User: How can a nanobody grip a site where greasy aromatic rings lie among acidic side chains and polar loops? The target is a DUF2528 family protein from Enterobacteriaceae.

Target sequence: MADIKTYEIDYDLKASVTIEIDYDIVSEAYLHELNNFWTNANWRVKRDGGVLNAVLKMLAREIMYIQFMAGYTVDGLIKQFDWDSGNGQEGWPPMDGSHGIKIIDTEDLELDTDDMTIKQID

Starting nanobody: QLQLVESGGGLVQAGGSMRLSCAASGFISGYTMGWHRQAPGKQRELVAKIFYDRTDYDDSVKGRFTISRDNTKNTVYLQMNSLKVEDTAVYYCAAMKWGSGGFHPYWGQGTQVTVSS

In silico complex, binder last:
């Protein structure tokens, strides 16, 4: 039986990413491998309250950057992590669930020019 | 199989500078290239890495060390400035890539850097 959990990573009610993790594939050692690919790994574990949280926050930030720059759907985002098609994001497995992590949903940050104000500062 | 050979280590006074080189036996484009170090009695730690033009530095070396790469020579460099005694370690080059079969790093054999007071 699969041990699958779903997490929503929310950025201040302005954007979100929903991630599914299959714990039959993703061990604690696997999470540490993802976290240890980046510098300051031990500090992130302490800051975020564990390696799972550190990995999820780093992953969600990467997804949000990609989405903001290009406006991908969920299927388009998954393709950006597809190493076999010549894409892929440094340090991350495919996000189609084949390696235990799947992007399920996102809620995009939208920039509206009506919310902008201009001030001359010289 | 990608082979990595480090060079440029040695003895240097505190406050000094040193440049490490890592020569690869094949193309390094598409890999994250990194420098790790291991001091006596400590675990190996990532010091700096580079992927295309993106770099990441450990806080202990930020502002003092610079990683760079020359893809035409399949070579990665670590410029180390303002060296401290605590930078003393064996420095290892790594080529890191996630593939369809998982994460598969390649390691060099290391070069000793000794910083004297």
């Amino acid at each position: 039986m699969a041990d699958i959990k779903t997490y929503e990573i929310d950025y201040d009610l302005k954007a979100s990413v929903t991630i599914e993790i299959d714990y039959d594939i993703v061990s604690e050692a696997y999470l540490h491998e993802l976290n240890n690919f980046w510098t300051n790994a031990n500090w992130r574990v302490k800051r975020d309250g564990g390696v799972l949280n550190a990995v999820l926050k780093m992953l969600a930030r990467e997804i949000m950057y990609i989405q903001f720059m290009a406006g991908y759907t969920v299927d388009g985002l998954i393709k950006q992590f597809d190493w076999d098609s010549g894409n892929g994001q440094e340090g991350w497995p495919p996000m189609d669930g084949s390696h235990g992590i799947k992007i399920i949903d996102t809620e995009d940050l939208e920039l509206d020019t009506d919310d902008m104000t201009i001030k001359q500062i010289d | 199989q990608l082979q990595l050979v480090e060079s440029g280590g040695g003895l240097v006074q505190a406050g000094g500078s040193m440049r490490l080189s890592c020569a690869a036996s094949g193309f390094i484009s598409g890999y994250t290239m990194g420098w790790h170090r291991q001091a006596p009695g400590k675990q190996r730690e990532l010091v700096a890495k580079i992927f295309y033009d993106r770099t990441d530095y450990d806080d202990s070396v930020k502002g003092r060390f610079t990683i760079s790469r020359d893809n035409t020579k399949n070579t990665v460099y670590l410029q180390m400035n303002s060296l401290k005694v605590e930078d003393t370690a064996v420095y290892y080059c790594a080529a890191m890539k996630w593939g369809s079969g998982g994460f598969h790093p390649y390691w060099g054999q290391g070069t000793q850097v000794t910083v004297s007071s």

Model: It has to cover nonpolar surface while giving partners to the polar groups it takes away from water. All structures and binding changes here are computed predictions, not laboratory measurements. Numbering runs sequentially along each chain, without an antibody scheme. Every swap is in the binder, and each candidate is compared with the current lead, initially the starting nanobody.

User: What does p.Tyr57Gln do in CDR2?

Model: It is about level by the score and is not kept. The backbone of binder Tyr57 hydrogen-bonds to target Thr39, whereas glutamine only grazes it. Binder Asp56 also loses its bond to that threonine's backbone. The contacts don't explain why these losses cost so little.

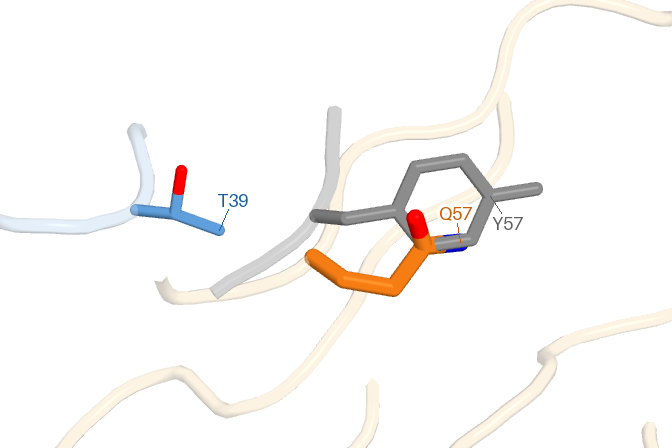
The p.Tyr57Gln swap beside target Thr39, with the old side chain gray, the new one orange and the target blue. Throughout, dashed lines are the polar contacts of just the one model drawn; the text follows the consensus of the predictions, so the two can differ.

User: And p.Phe51Tyr, also in CDR2?

Model: This is a better predicted binder and becomes the current lead. Both rings rest against target Glu90. The added hydroxyl may suit that polar neighbour, though no new hydrogen bond appears.

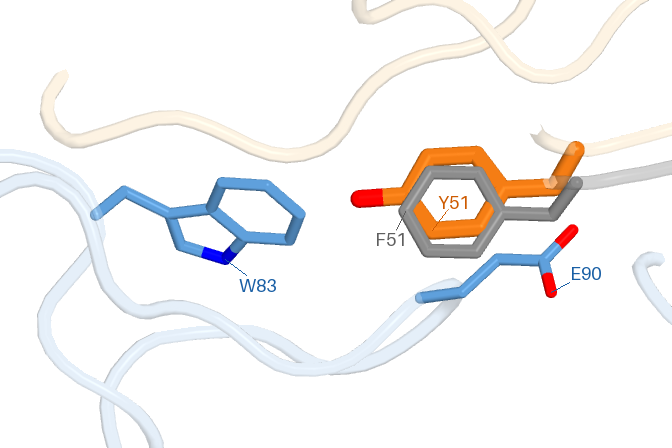
The p.Phe51Tyr swap with target Trp83 and Glu90.

User: How does p.Gly102Lys in CDR3 fare?

Model: It is far inferior by the score. Glycine only brushes target His99, and with lysine the nanobody cannot be placed reliably. The loop may need glycine's small size or backbone freedom.

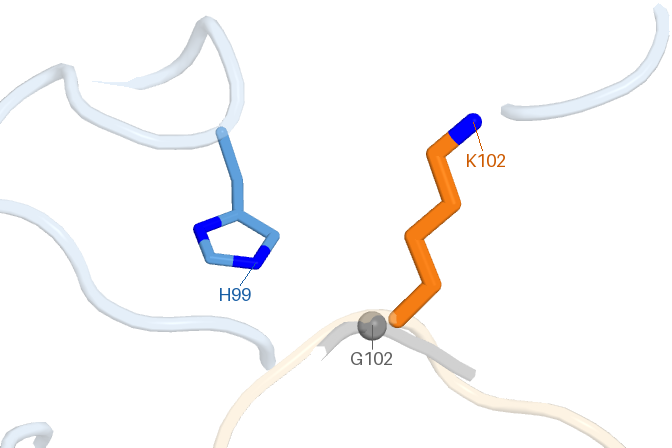
The p.Gly102Lys swap near target His99.

User: What about p.Asp58His in CDR2?

Model: The candidate is superior by the score and takes over as the current lead. Aspartate hardly reaches target Thr39 and Asn40, while histidine lies against both, so its ring plausibly covers this polar loop more fully.

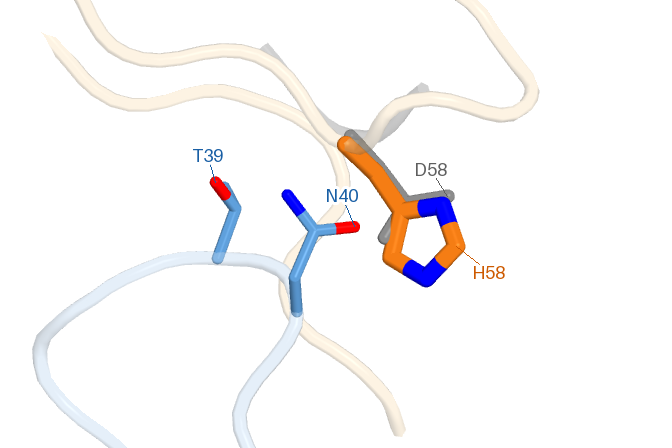
The p.Asp58His swap with target Thr39 and Asn40.

User: What happens with p.Phe103Leu in CDR3?

Model: It gives a poorer predicted binder. Phenylalanine touches target Glu33 and Phe37, but the smaller leucine here reaches only Glu33. Binder Trp98 also loses a hydrogen bond to the backbone of target Gly91, suggesting that the disturbance spreads along CDR3.

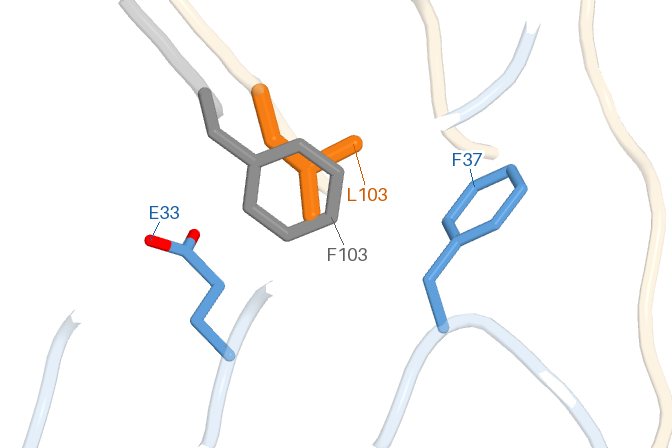
The p.Phe103Leu swap with target Glu33 and Phe37.

User: And p.His58Leu + p.Met96Phe + p.Gly99Trp, across CDR2 and CDR3?

Model: By the score, this is far inferior. Leu58 keeps little of histidine's contact with target Thr39 and Asn40. Phe96 meets target Phe37 as methionine does, and Trp99, despite its bulk, only skims target Trp83. Binder Trp98 loses its packing against target Tyr30 and its bond to Gly91. No single swap can be blamed.

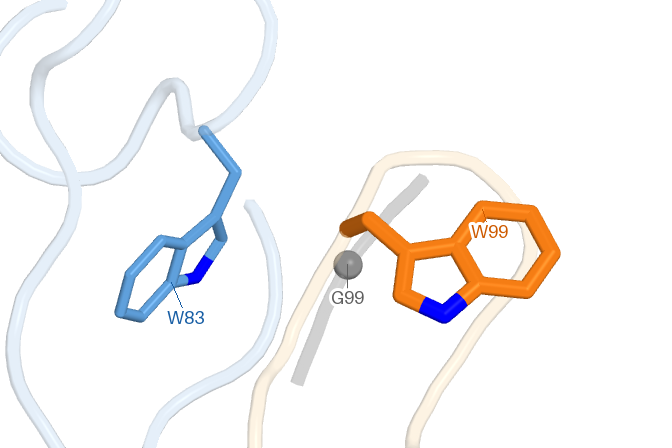
The p.Gly99Trp swap beside target Trp83.

User: How about p.Tyr51Phe + p.Asp56Ser + p.Gly102Gln, in the same loops?

Model: That is a much poorer predicted binder, with no dependable placement. In the current lead, Tyr51 meets target Glu90, Asp56 hydrogen-bonds to target Thr39, and Gly102 lies near target His99. Phe51 undoes an earlier gain, but the three effects cannot be separated.

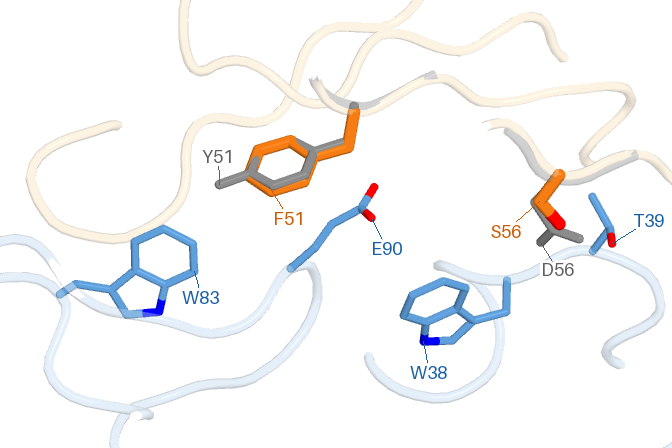
The p.Tyr51Phe + p.Asp56Ser swaps laid onto the current lead's pose, with target Trp38, Thr39, Trp83 and Glu90.

User: What of p.Tyr51Phe + p.Arg54Gly + p.His58Asp, all in CDR2?

Model: The combination is far inferior by the score, and its binding geometry is uncertain. It reverses both gains, beside target Glu90 and the Thr39–Asn40 loop, and removes the arginine that forms a salt bridge with Glu90. That bridge's own worth is not isolated.

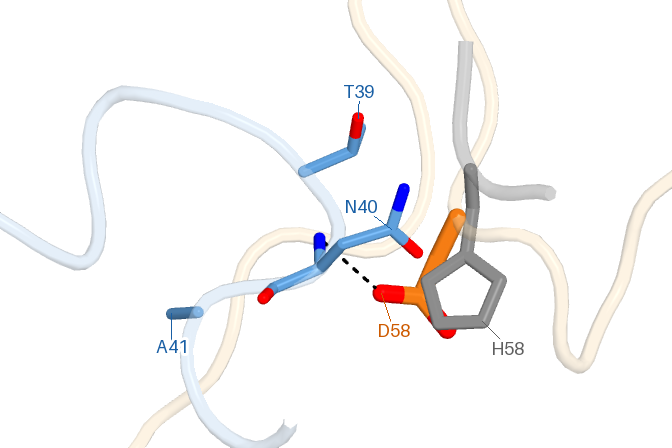
The p.His58Asp swap with target Thr39, Asn40 and Ala41.

User: And p.Arg54Lys + p.His58Thr + p.Gly102Gln?

Model: A poorer predicted binder results. Thr58 hydrogen-bonds to target Asn40, but Lys54 and Gln102 find no steady partner. The nanobody shifts, bringing its framework His36 and Arg44 to target Asn36, and its Gln43 to target His32. Meanwhile, binder Lys49 loses target Phe37, Trp38 and Glu90. The new contacts apparently fail to repay the losses, which include both salt bridges to Glu90.

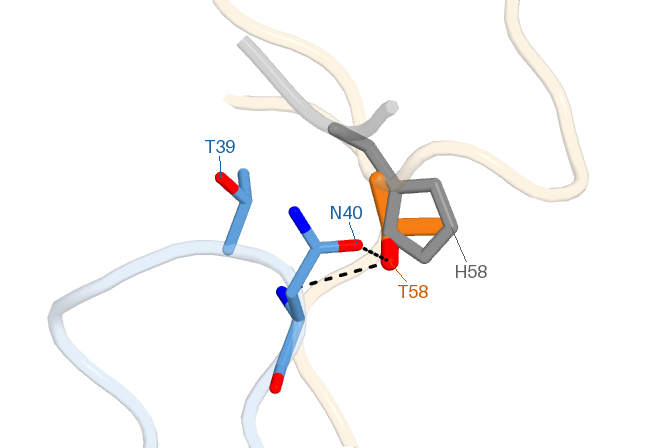
The p.His58Thr swap with target Thr39 and Asn40.

User: What does p.Lys49Val do in CDR2?

Model: It makes a much poorer predicted binder. Lysine lays its hydrocarbon stem against target Phe37 and Trp38 and pairs its charge with Glu90. Short, neutral valine cannot do both jobs, which may be why no convincing complex emerges.

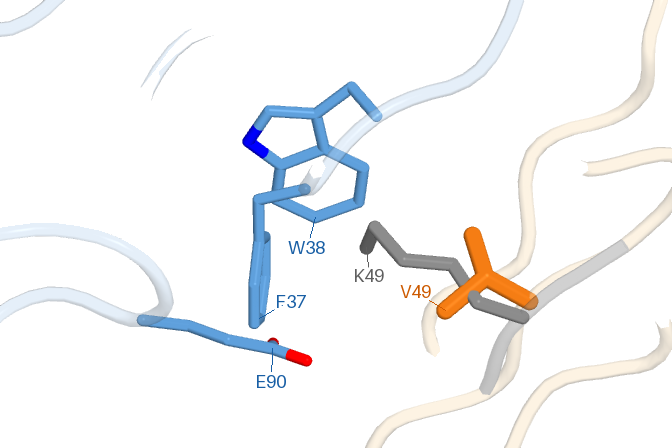
The p.Lys49Val swap with target Phe37, Trp38 and Glu90.

User: How does p.Met96Arg + p.Phe103Leu + p.Pro105Thr fare in CDR3?

Model: It is superior by the score, and all three swaps enter the current lead. Arg96 keeps methionine's packing against target Phe37 and adds a hydrogen bond to its backbone. Leu103 now reaches both target Glu33 and Phe37, although binder Lys49 loses touch with Phe37. Neither residue at binder position 105 makes lasting contact. The new bond is a plausible contributor, especially as leucine alone is unfavorable, but no candidate isolates it.

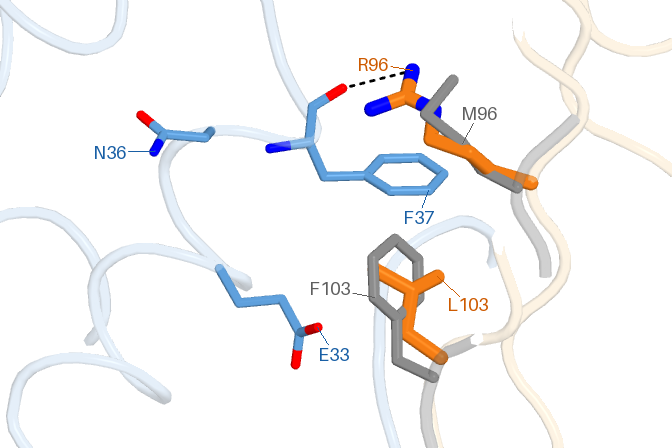
The p.Met96Arg + p.Phe103Leu swaps with target Glu33, Asn36 and Phe37.

User: What about p.Tyr51Gly in CDR2?

Model: This candidate is far inferior by the score. Glycine removes the ring that lies against target Glu90, and the nanobody has no trustworthy pose. Lost packing or a looser loop could be responsible.

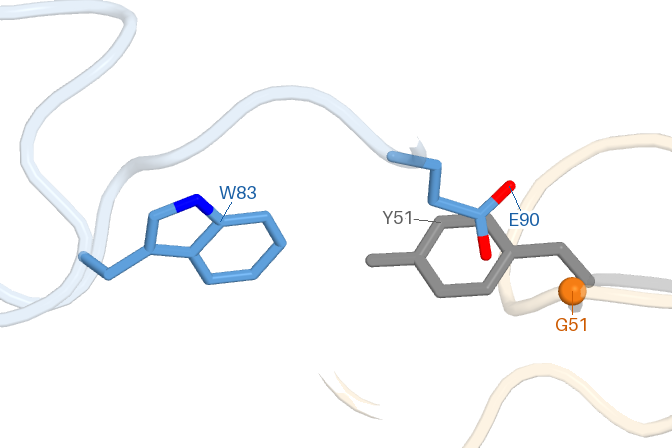
The p.Tyr51Gly swap with target Trp83 and Glu90.

User: And p.Leu103Ile in CDR3?

Model: Isoleucine gives a poorer predicted binder. Both isomers touch target Glu33 and Phe37, so the contacts leave this unexplained. Branching nearer the backbone may fit less comfortably.

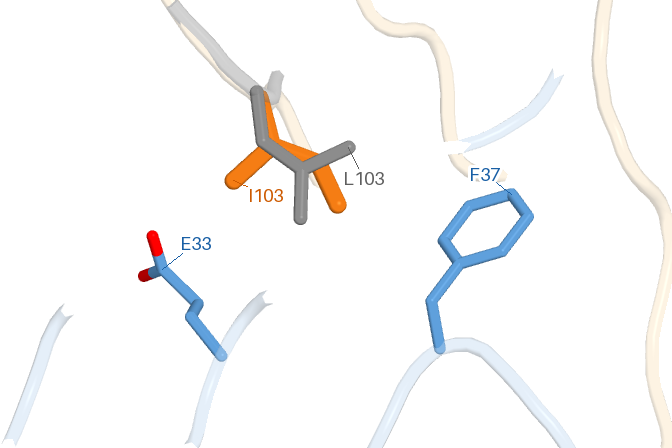
The p.Leu103Ile swap with target Glu33 and Phe37.

User: What follows from p.Asp56Thr in CDR2?

Model: By the score it is far inferior. Aspartate hydrogen-bonds to both the side chain and backbone of target Thr39, while the threonine variant cannot be positioned with confidence. A lone hydroxyl probably cannot replace the carboxylate's paired acceptors.

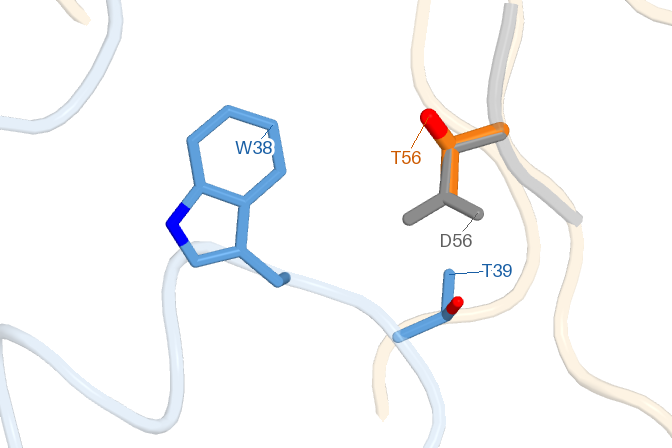
The p.Asp56Thr swap laid onto the current lead's pose, with target Trp38 and Thr39.

User: How about p.Leu103His in CDR3?

Model: It is a much poorer predicted binder. Histidine gains a hydrogen bond to target Glu33 but gives up Phe37, and binder Ser100 loses its backbone bond to target His99. Nonpolar contact with Phe37 seems to be worth more here than an added polar bond.

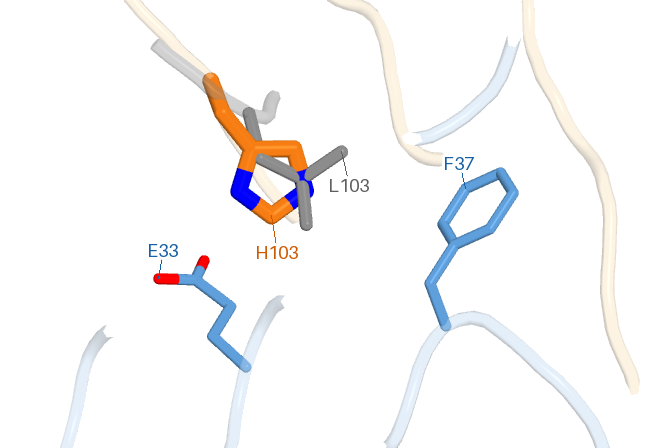
The p.Leu103His swap with target Glu33 and Phe37.

User: And p.Trp98Arg, in that same loop?

Model: Arginine is far inferior by the score. Tryptophan nestles among target Tyr30, Leu34, Trp83, Gly91, Trp92 and Pro93, whereas arginine leaves the complex ill defined. This largely nonpolar pocket probably suits a broad ring and offers little to a buried charge.

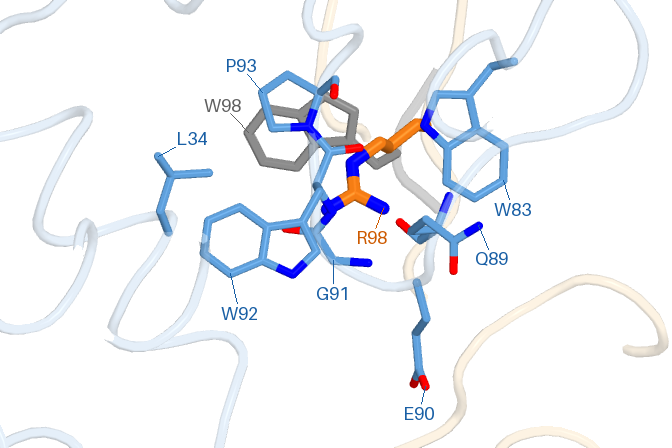
The p.Trp98Arg swap laid onto the current lead's pose, with target residues including Leu34, Trp83, Trp92 and Pro93.

User: Which design comes out best overall?

Model: The one carrying p.Phe51Tyr + p.Asp58His + p.Met96Arg + p.Phe103Leu + p.Pro105Thr. It is a far better predicted binder than the start, though confidence in its modelled interface is moderate.

Its sequence: QLQLVESGGGLVQAGGSMRLSCAASGFISGYTMGWHRQAPGKQRELVAKIYYDRTDYHDSVKGRFTISRDNTKNTVYLQMNSLKVEDTAVYYCAARKWGSGGLHTYWGQGTQVTVSS

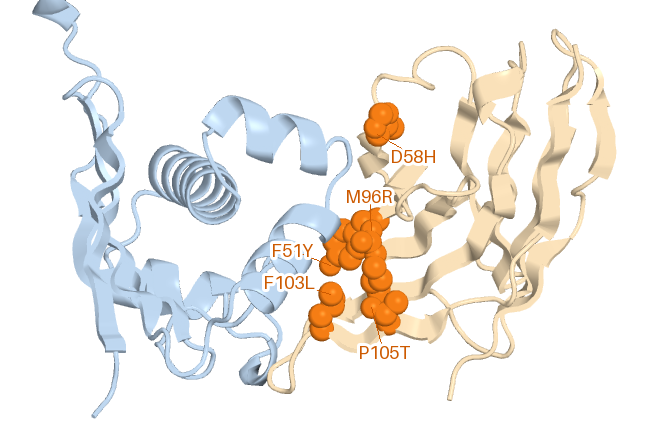
The whole final complex, with the target pale blue, the binder pale orange and side chains that differ from the start as orange spheres.

User: So what does this target want from a binder?

Model: The predictions favor a large aromatic, binder Trp98, in the pocket around target Trp83 and Trp92. Beside target Phe37, they favor binder Arg96 and nonpolar Leu103, supported only as a set with Thr105.

Around target Glu90, they favor the long, positive Lys49 and the Tyr51 ring on the binder, whose unvaried Thr32 adds a hydrogen bond. Along target Thr39 and Asn40, they favor the binder's Asp56 carboxylate and His58 ring, supported by backbone bonds from its Tyr57 and Asp59.

They disfavor shrinking binder positions 49 or 51, threonine at 56, arginine at 98, and histidine or isoleucine at 103. Glycine remains the safest choice at 102. An extra hydrogen bond is not expected to help when it costs the packing against target Phe37.